The target is a tetratricopeptide repeat protein from Cyanophyceae.

Target sequence: MYNDRGLAQFNLQNYEGAIADFSLAIRLNANDARAYYNRGCACQKHGDEHNAIHDFTQSLRLNPVNVAAYVNRGLARYQLGYQQAAIADLQQAAQGYLHQGETAACHKLLKLLQIQRDTTEWQIASIDA

Starting minibinder: PSLFEVIVILYSKFVEKAKSEEEAKEIIRSLLSGYDDPEEREIIYRKTSKAVKKAGFNFDPRKL

A model of the two together, with the target as the first chain:
């Protein structure tokens, strides 16, 4: 009930109302991975990246194979400057895309991460030397 | 957001953080590879041009 109403509010761009309804869904069932994921999306649309990260984290604890949750948490983390954590999330998303048969998306993510890793590996090697 | 939009946003954020103009160009060339639709390419040019300016570089993605 509250998940459906929250989605309707989200589609009407009432993100505060959506967050309230998804919060009620979570209160009634604290193991509802979808409700945490949906509230995270509403938090992101509302501009609350910290709460979005928290909700995506809870969703992933309950359903660790949700590719969209890894993508969205990675974006939120990257926007807040948590680059290493964001990269880790995007690596998980790339693996998820591969398992879903989205090979073009997987390759785009892997190439992007390879460019970043090459720079990081150079910096690490220089420091160790 | 669509899969295309997600990819473009991710690439654009990496362009903003690029350590060199050559890294930024490599990221943008990689993004453009495989997108032949003129409307999609225009979206990429607009988003990456903003990211290039934010990173402090002077090149135009349309000329890559």
């Amino acid at each position: 009930m509250y998940n459906d109403r929250g989605l309707a509010q989200f589609n009407l761009q009432n993100y505060e109302g959506a967050i309230a309804d998804f919060s009620l869904a979570i209160r009634l069932n604290a193991n509802d991975a979808r409700a945490y994921y949906n509230r995270g999306c509403a938090c992101q649309k509302h501009g609350d990246e910290h709460n979005a990260i928290h909700d995506f984290t809870q969703s992933l604890r309950l359903n660790p194979v949700n590719v969209a949750a890894y993508v969205n948490r990675g974006l939120a983390r990257y926007q807040l400057g948590y680059q290493q954590a964001a990269i880790a999330d995007l690596q998980q998303a790339a693996q998820g895309y591969l398992h879903q048969g989205e090979t073009a998306a997987c390759h785009k993510l892997l190439k992007l991460l390879q460019i970043q890793r090459d720079t990081t590996e150079w910096q690490i090697a220089s420091i160790d030397a | 957001p669509s899969l295309f939009e997600v990819i473009v946003i991710l690439y654009s954020k990496f362009v903003e953080k690029a350590k060199s103009e050559e890294e930024a160009k490599e990221i943008i060339r990689s993004l453009l590879s495989g997108y032949d639709d003129p409307e999609e390419r225009e979206i990429i040019y607009r988003k990456t041009s903003k990211a290039v300016k934010k990173a402090g570089f002077n090149f135009d993605p349309r000329k890559l």

Nothing was measured in the lab: the structures, and the effect of each replacement, are computer predictions.

The first variant, P1M, was predicted to diminish binding. P1, at the binder's N-terminus, had no lasting contact with the target. Methionine offered a longer, flexible nonpolar side chain, but the variant could not be placed with confidence, so no contact explained the loss. The starting design remained the parent, the best design so far and the basis for the next variant.

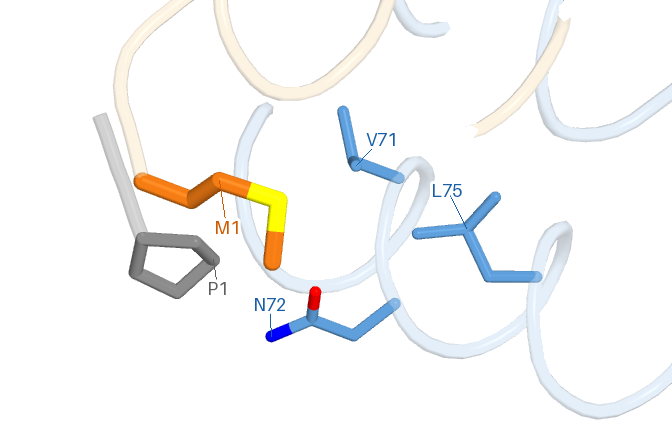
P1M near the target's V71, N72 and L75, with the old side chain gray, the new one orange and target residues blue. Throughout, dashed lines are the polar contacts of just the one model drawn; the text counts only contacts that most of the models share.

Together, K13I, E26Q and S33G were predicted to diminish binding. In the parent, K13 in helix 1 lay against the target's Y78. In helix 2, E26 touched the target's I115, and the backbone of S33 hydrogen-bonded to its K108. Glycine may have loosened that helix end, but the variant's pose was uncertain and no replacement could be singled out.

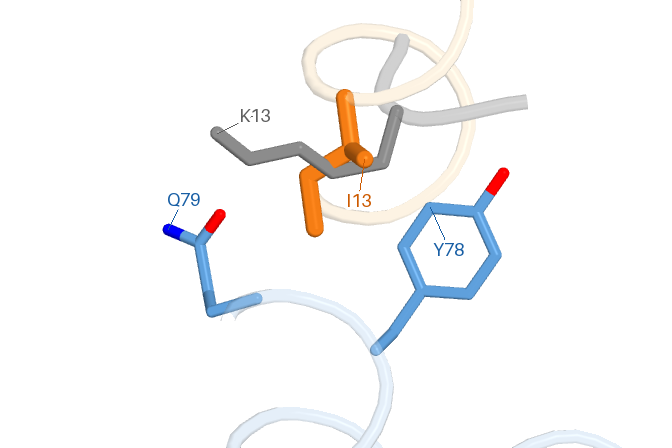
K13I beside the target's Y78 and Q79.

Combining F14L, S30D and I43Q was also predicted to diminish binding. F14 in helix 1 had nestled among the target's Y78, L112, L113 and Q116, and the backbone of S30 in helix 2 had bonded to its K108. I43 in helix 3 had no steady contact. The variant lost an aromatic ring and gained a charge, but without a reliable pose the cause stayed open.

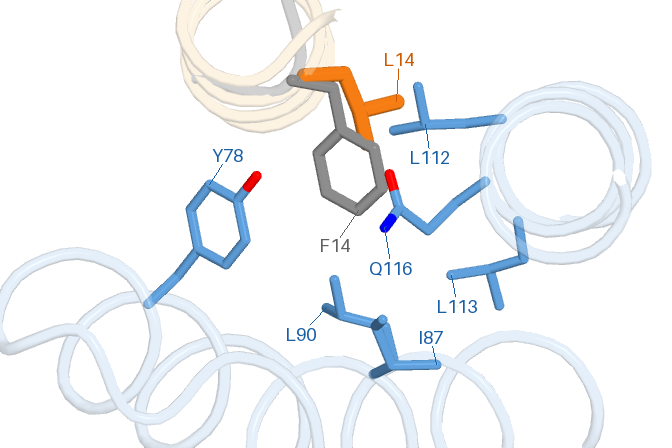
F14L near the target's Y78, L112, L113 and Q116, with the variant overlaid on the parent's pose.

For E26S alone, the model predicted diminished binding. Serine is too short to reproduce the way glutamate rested on the target's I115, and it favors helices less. Either could have mattered in this parent, though the variant gave no trustworthy pose to check.

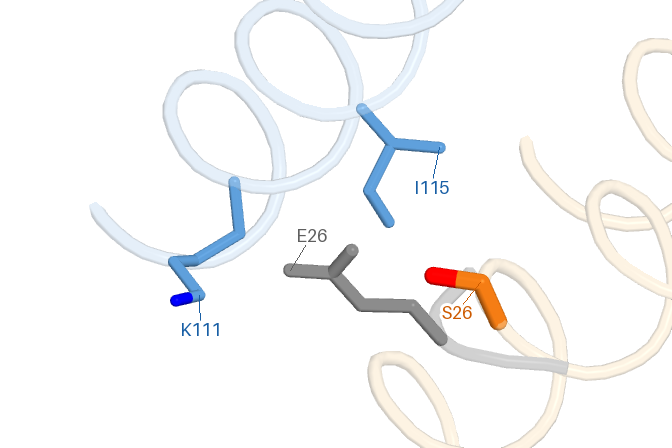
E26S beside the target's K111 and I115.

A variant carrying K17N, K19Q and E23I was predicted to diminish binding. K17 in helix 1 had leaned on the target's Y78, K19 in the following loop had reached its Q123, and E23 in helix 2 had grazed its I115, Q116 and T119. Removing these charges might have disturbed the edge of the interface, but the new pose was too uncertain to tell.

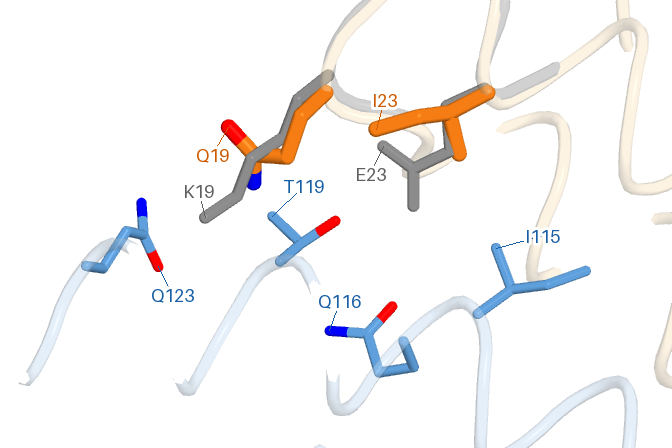
E23I and K19Q near the target's I115, Q116, T119 and Q123, with the variant overlaid on the parent's pose.

F14L by itself left predicted binding about the same. The binder nevertheless sat differently: whereas phenylalanine had touched the target's Y78, L112, L113 and Q116, leucine met its T103, C106, H107 and L110. The similar outcome therefore did not show that leucine filled the same site, and the parent was kept.

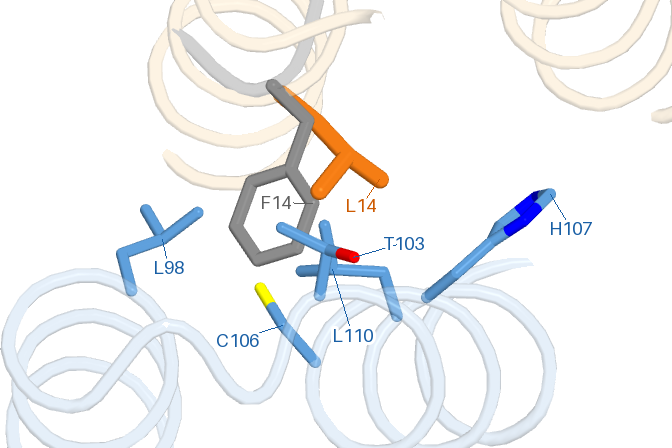
F14L near the target's T103, C106, H107 and L110, with the old binder overlaid on the new pose.

The replacements L3E, F14A and K19D were predicted to diminish binding. L3 in helix 1 had packed against the target's Y97 and A105, a surface poorly suited to a carboxylate. Alanine removed the ring of F14, and aspartate reversed the charge facing the target's Q123. Lost nonpolar packing was a plausible cause, although no dependable pose emerged.

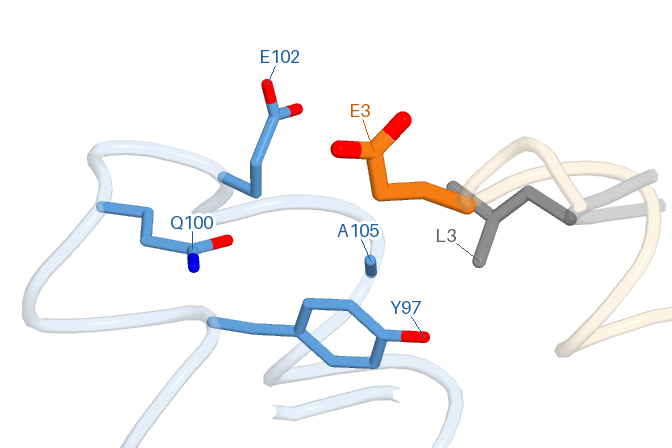
L3E beside the target's Y97, Q100, E102 and A105.

With L10G, binding was predicted to diminish. L10 in helix 1 had rested on the target's L75 and L109. The model could not settle on a pose for the variant, but glycine probably left this hydrophobic patch uncovered and made the helix less stable.

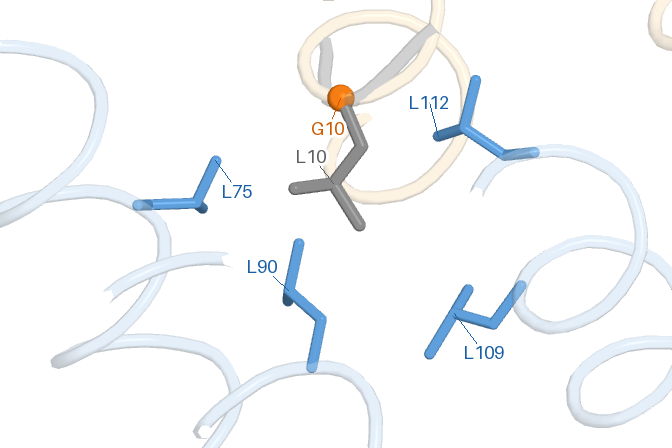
L10G near the target's L75, L90, L109 and L112, with the variant overlaid on the parent's pose.

I7K, K13R and E26L together were predicted to diminish binding sharply. The original residues had touched the target's K108, Y78 and I115, respectively. Exchanging I7 in helix 1 for lysine may have set one positive charge against another, but the pose was unreliable and that replacement was not tested separately.

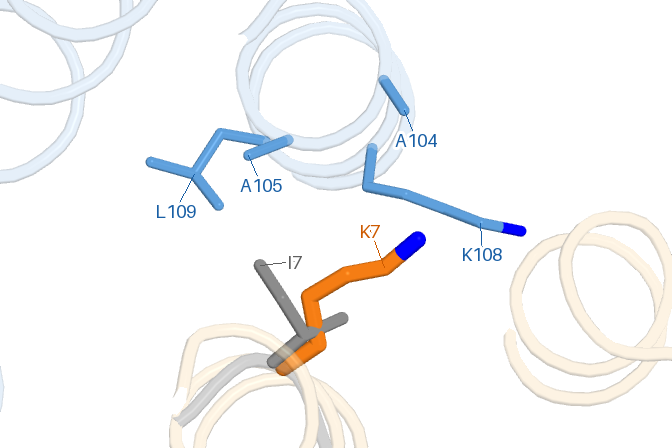
I7K near the target's A105, K108 and L109, with the variant overlaid on the parent's pose.

L10D was predicted to diminish binding greatly, and it too lacked a credible pose. Placing aspartate against the target's L75 and L109 would strip water from a charge without supplying a partner. This could explain why a charge here fared even worse than glycine.

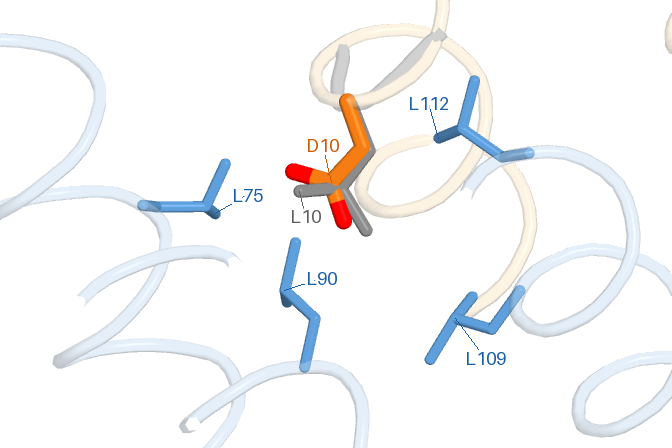
L10D near the target's L75, L90, L109 and L112, with the variant overlaid on the parent's pose.

The combination of P1M, F14L and E26S was predicted to boost binding greatly, and it became the parent. Unlike proline, M1 packed on the target's Q44 and L75, and its backbone hydrogen-bonded to the target's N72. L14 lay on the target's I115 and Q116, giving up phenylalanine's contacts with Y78, L112 and L113, while S26 no longer touched I115. None of these replacements had helped alone. The gain apparently depended on their combination, perhaps because smaller side chains at 14 and 26 let the binder settle where methionine could engage.

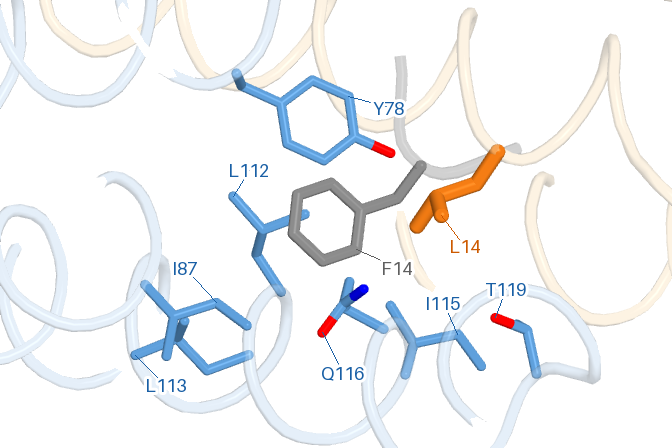
F14L among the target's Y78, L112, I115 and Q116.

In the new parent, K19Q made little difference to predicted binding and was not retained. Lysine and glutamine both merely brushed the target's Q123, suggesting that the charge at this loop position contributed little.

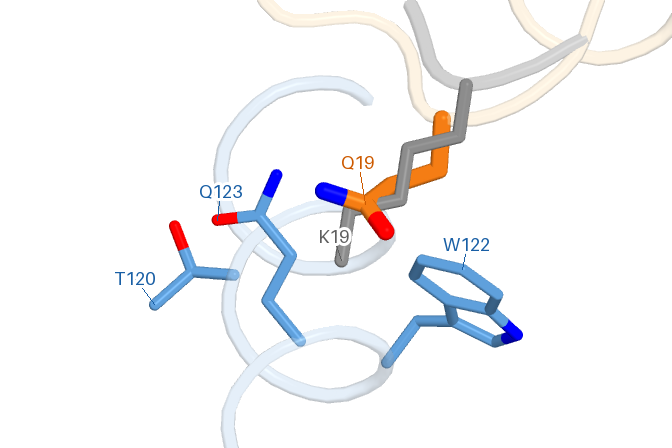
K19Q near the target's T120, W122 and Q123.

S33P was predicted to diminish binding. In this parent, S33 and the backbone of S30 both hydrogen-bonded to the target's K111. Proline has no hydroxyl and constrains the backbone, and in the variant both positions bonded through their backbones to the target's K108 instead. S30 still touched K111, and the binder's I7 gained contact with the target's L109, but these evidently did not compensate.

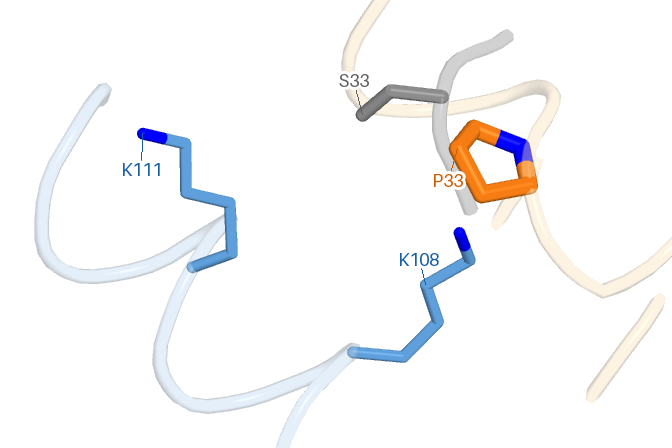
S33P beside the target's K108 and K111.

Diminished binding was also predicted for Y11M. Both side chains at this helix 1 position packed on the target's L112 and I115, and the variant even added contacts from K19 to the target's Q123 and from the G34 backbone to its K108. The contacts thus did not explain the loss, although a rigid ring may have covered this surface better than a flexible chain.

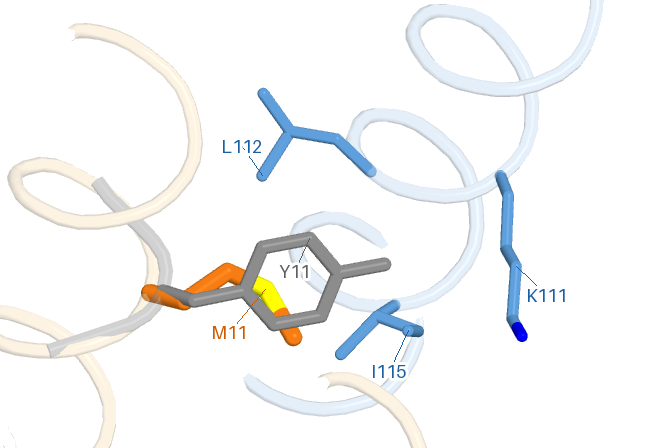
Y11M beside the target's K111, L112 and I115.

E23N left predicted binding essentially unchanged, and the parent stayed. Glutamate had only skimmed the target's T119, and the shorter asparagine made no steady contact, while the binder's K19 settled against the target's Q123. Position 23 appeared to be peripheral.

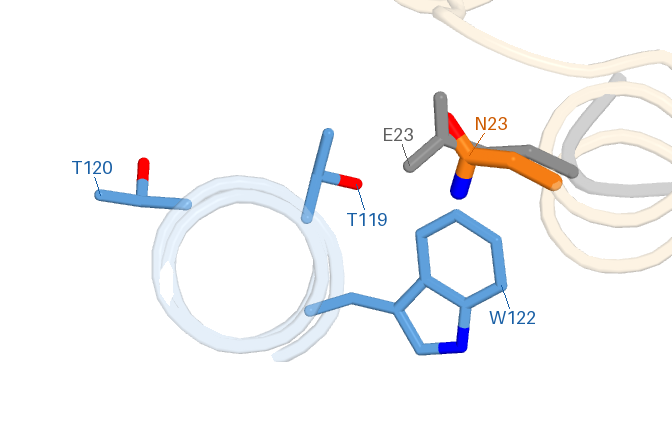
E23N near the target's T119, T120 and W122.

L10W was predicted to boost binding and was carried forward. Leucine in the parent touched the target's L75, Y78, L90 and L112. Tryptophan kept those contacts, extended to G74 and A86, and hydrogen-bonded to Q116. Its broad indole ring probably filled the hydrophobic pocket more completely while offering an NH to a polar neighbor. This agreed with the earlier losses from glycine and aspartate.

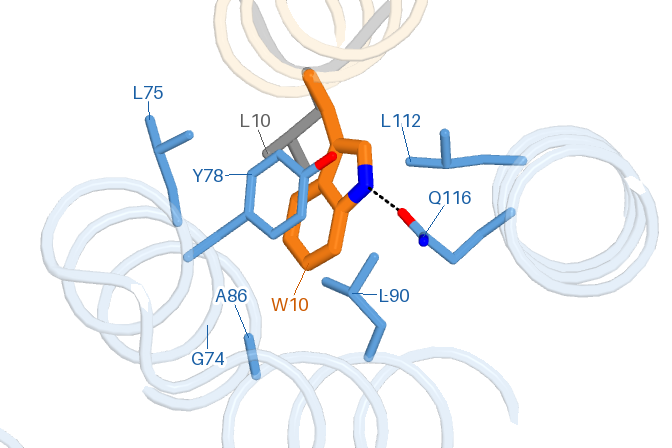
L10W among the target's G74, L75, Y78, A86, L90, L112 and Q116.

In the tryptophan-bearing parent, L14S was predicted to diminish binding sharply. Leucine had packed on the target's Q116, whereas serine hydrogen-bonded to its Y78 and Q116. The binder's W10 gained packing on Q116, but M1 lost its backbone bond to the target's N72. The new hydrogen bonds, which must compete with water, apparently could not replace leucine's nonpolar bulk.

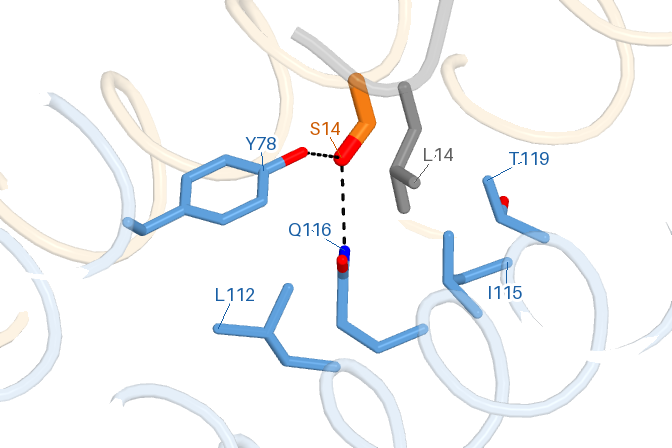
L14S among the target's Y78, L112, I115 and Q116.

For L3Y, Y11F and Y35W together, the prediction was greatly diminished binding. Y3 kept leucine's contacts with the target's Y97, A105 and L109 and bonded to the A105 backbone, but lost V71. F11 added the target's K108 to its contacts with L112 and I115, and W35, in the loop after helix 2, stayed on K108. Despite some added packing elsewhere, the binder's E23 left the target's W122, and S30 and S33 lost their bonds to its K111, with S30 turning to K108. Larger rings may have shifted helix 2, but no single replacement could be held responsible.

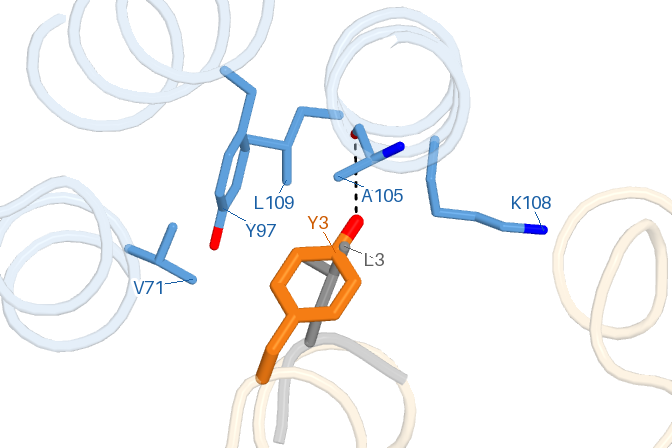
L3Y among the target's V71, Y97, A105, K108 and L109.

The best design overall carried P1M, L10W, F14L and E26S. It had a confidently modelled interface and was predicted to bind far better than the starting design.

Final sequence: MSLFEVIVIWYSKLVEKAKSEEEAKSIIRSLLSGYDDPEEREIIYRKTSKAVKKAGFNFDPRKL

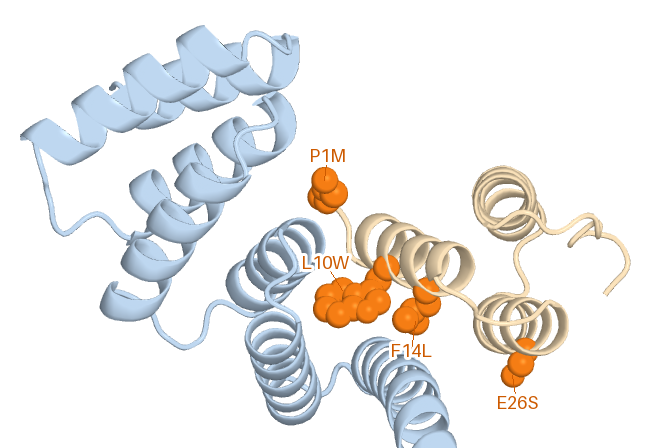
The final complex, with the target pale blue, the binder pale orange and side chains that differ from the start shown as orange spheres.

The predictions favor a binder that lays a largely nonpolar helix face across this target's helices. At its center, position 10 is best served by a large hydrophobic residue, with tryptophan filling the pocket lined by the target's L75, Y78, L90 and L112 and bonding to Q116. Beside it, the predictions favor tyrosine over methionine at 11, against the target's L112 and I115, and leucine over serine at 14, against its Q116. Methionine at 1 and serine at 26 are favored only in the combination with L14.

In the final model, the binder's L3, V6, I7 and I9 extend the nonpolar face over the target's V71, L75, Y97, A105, K108 and L109, and E5 forms a salt bridge with its K45, although these were not tested individually. Helix 2 supplies I27 against the target's I115 and hydrogen bonds from S30 and S33 to its K111. Both variants that lost those bonds had weaker predicted binding. Positions 19 and 23 tolerated the polar replacements tried singly. The predictions argue against glycine or aspartate at 10, a small polar residue at 14, proline at 33 and the joint aromatic replacements at 3, 11 and 35.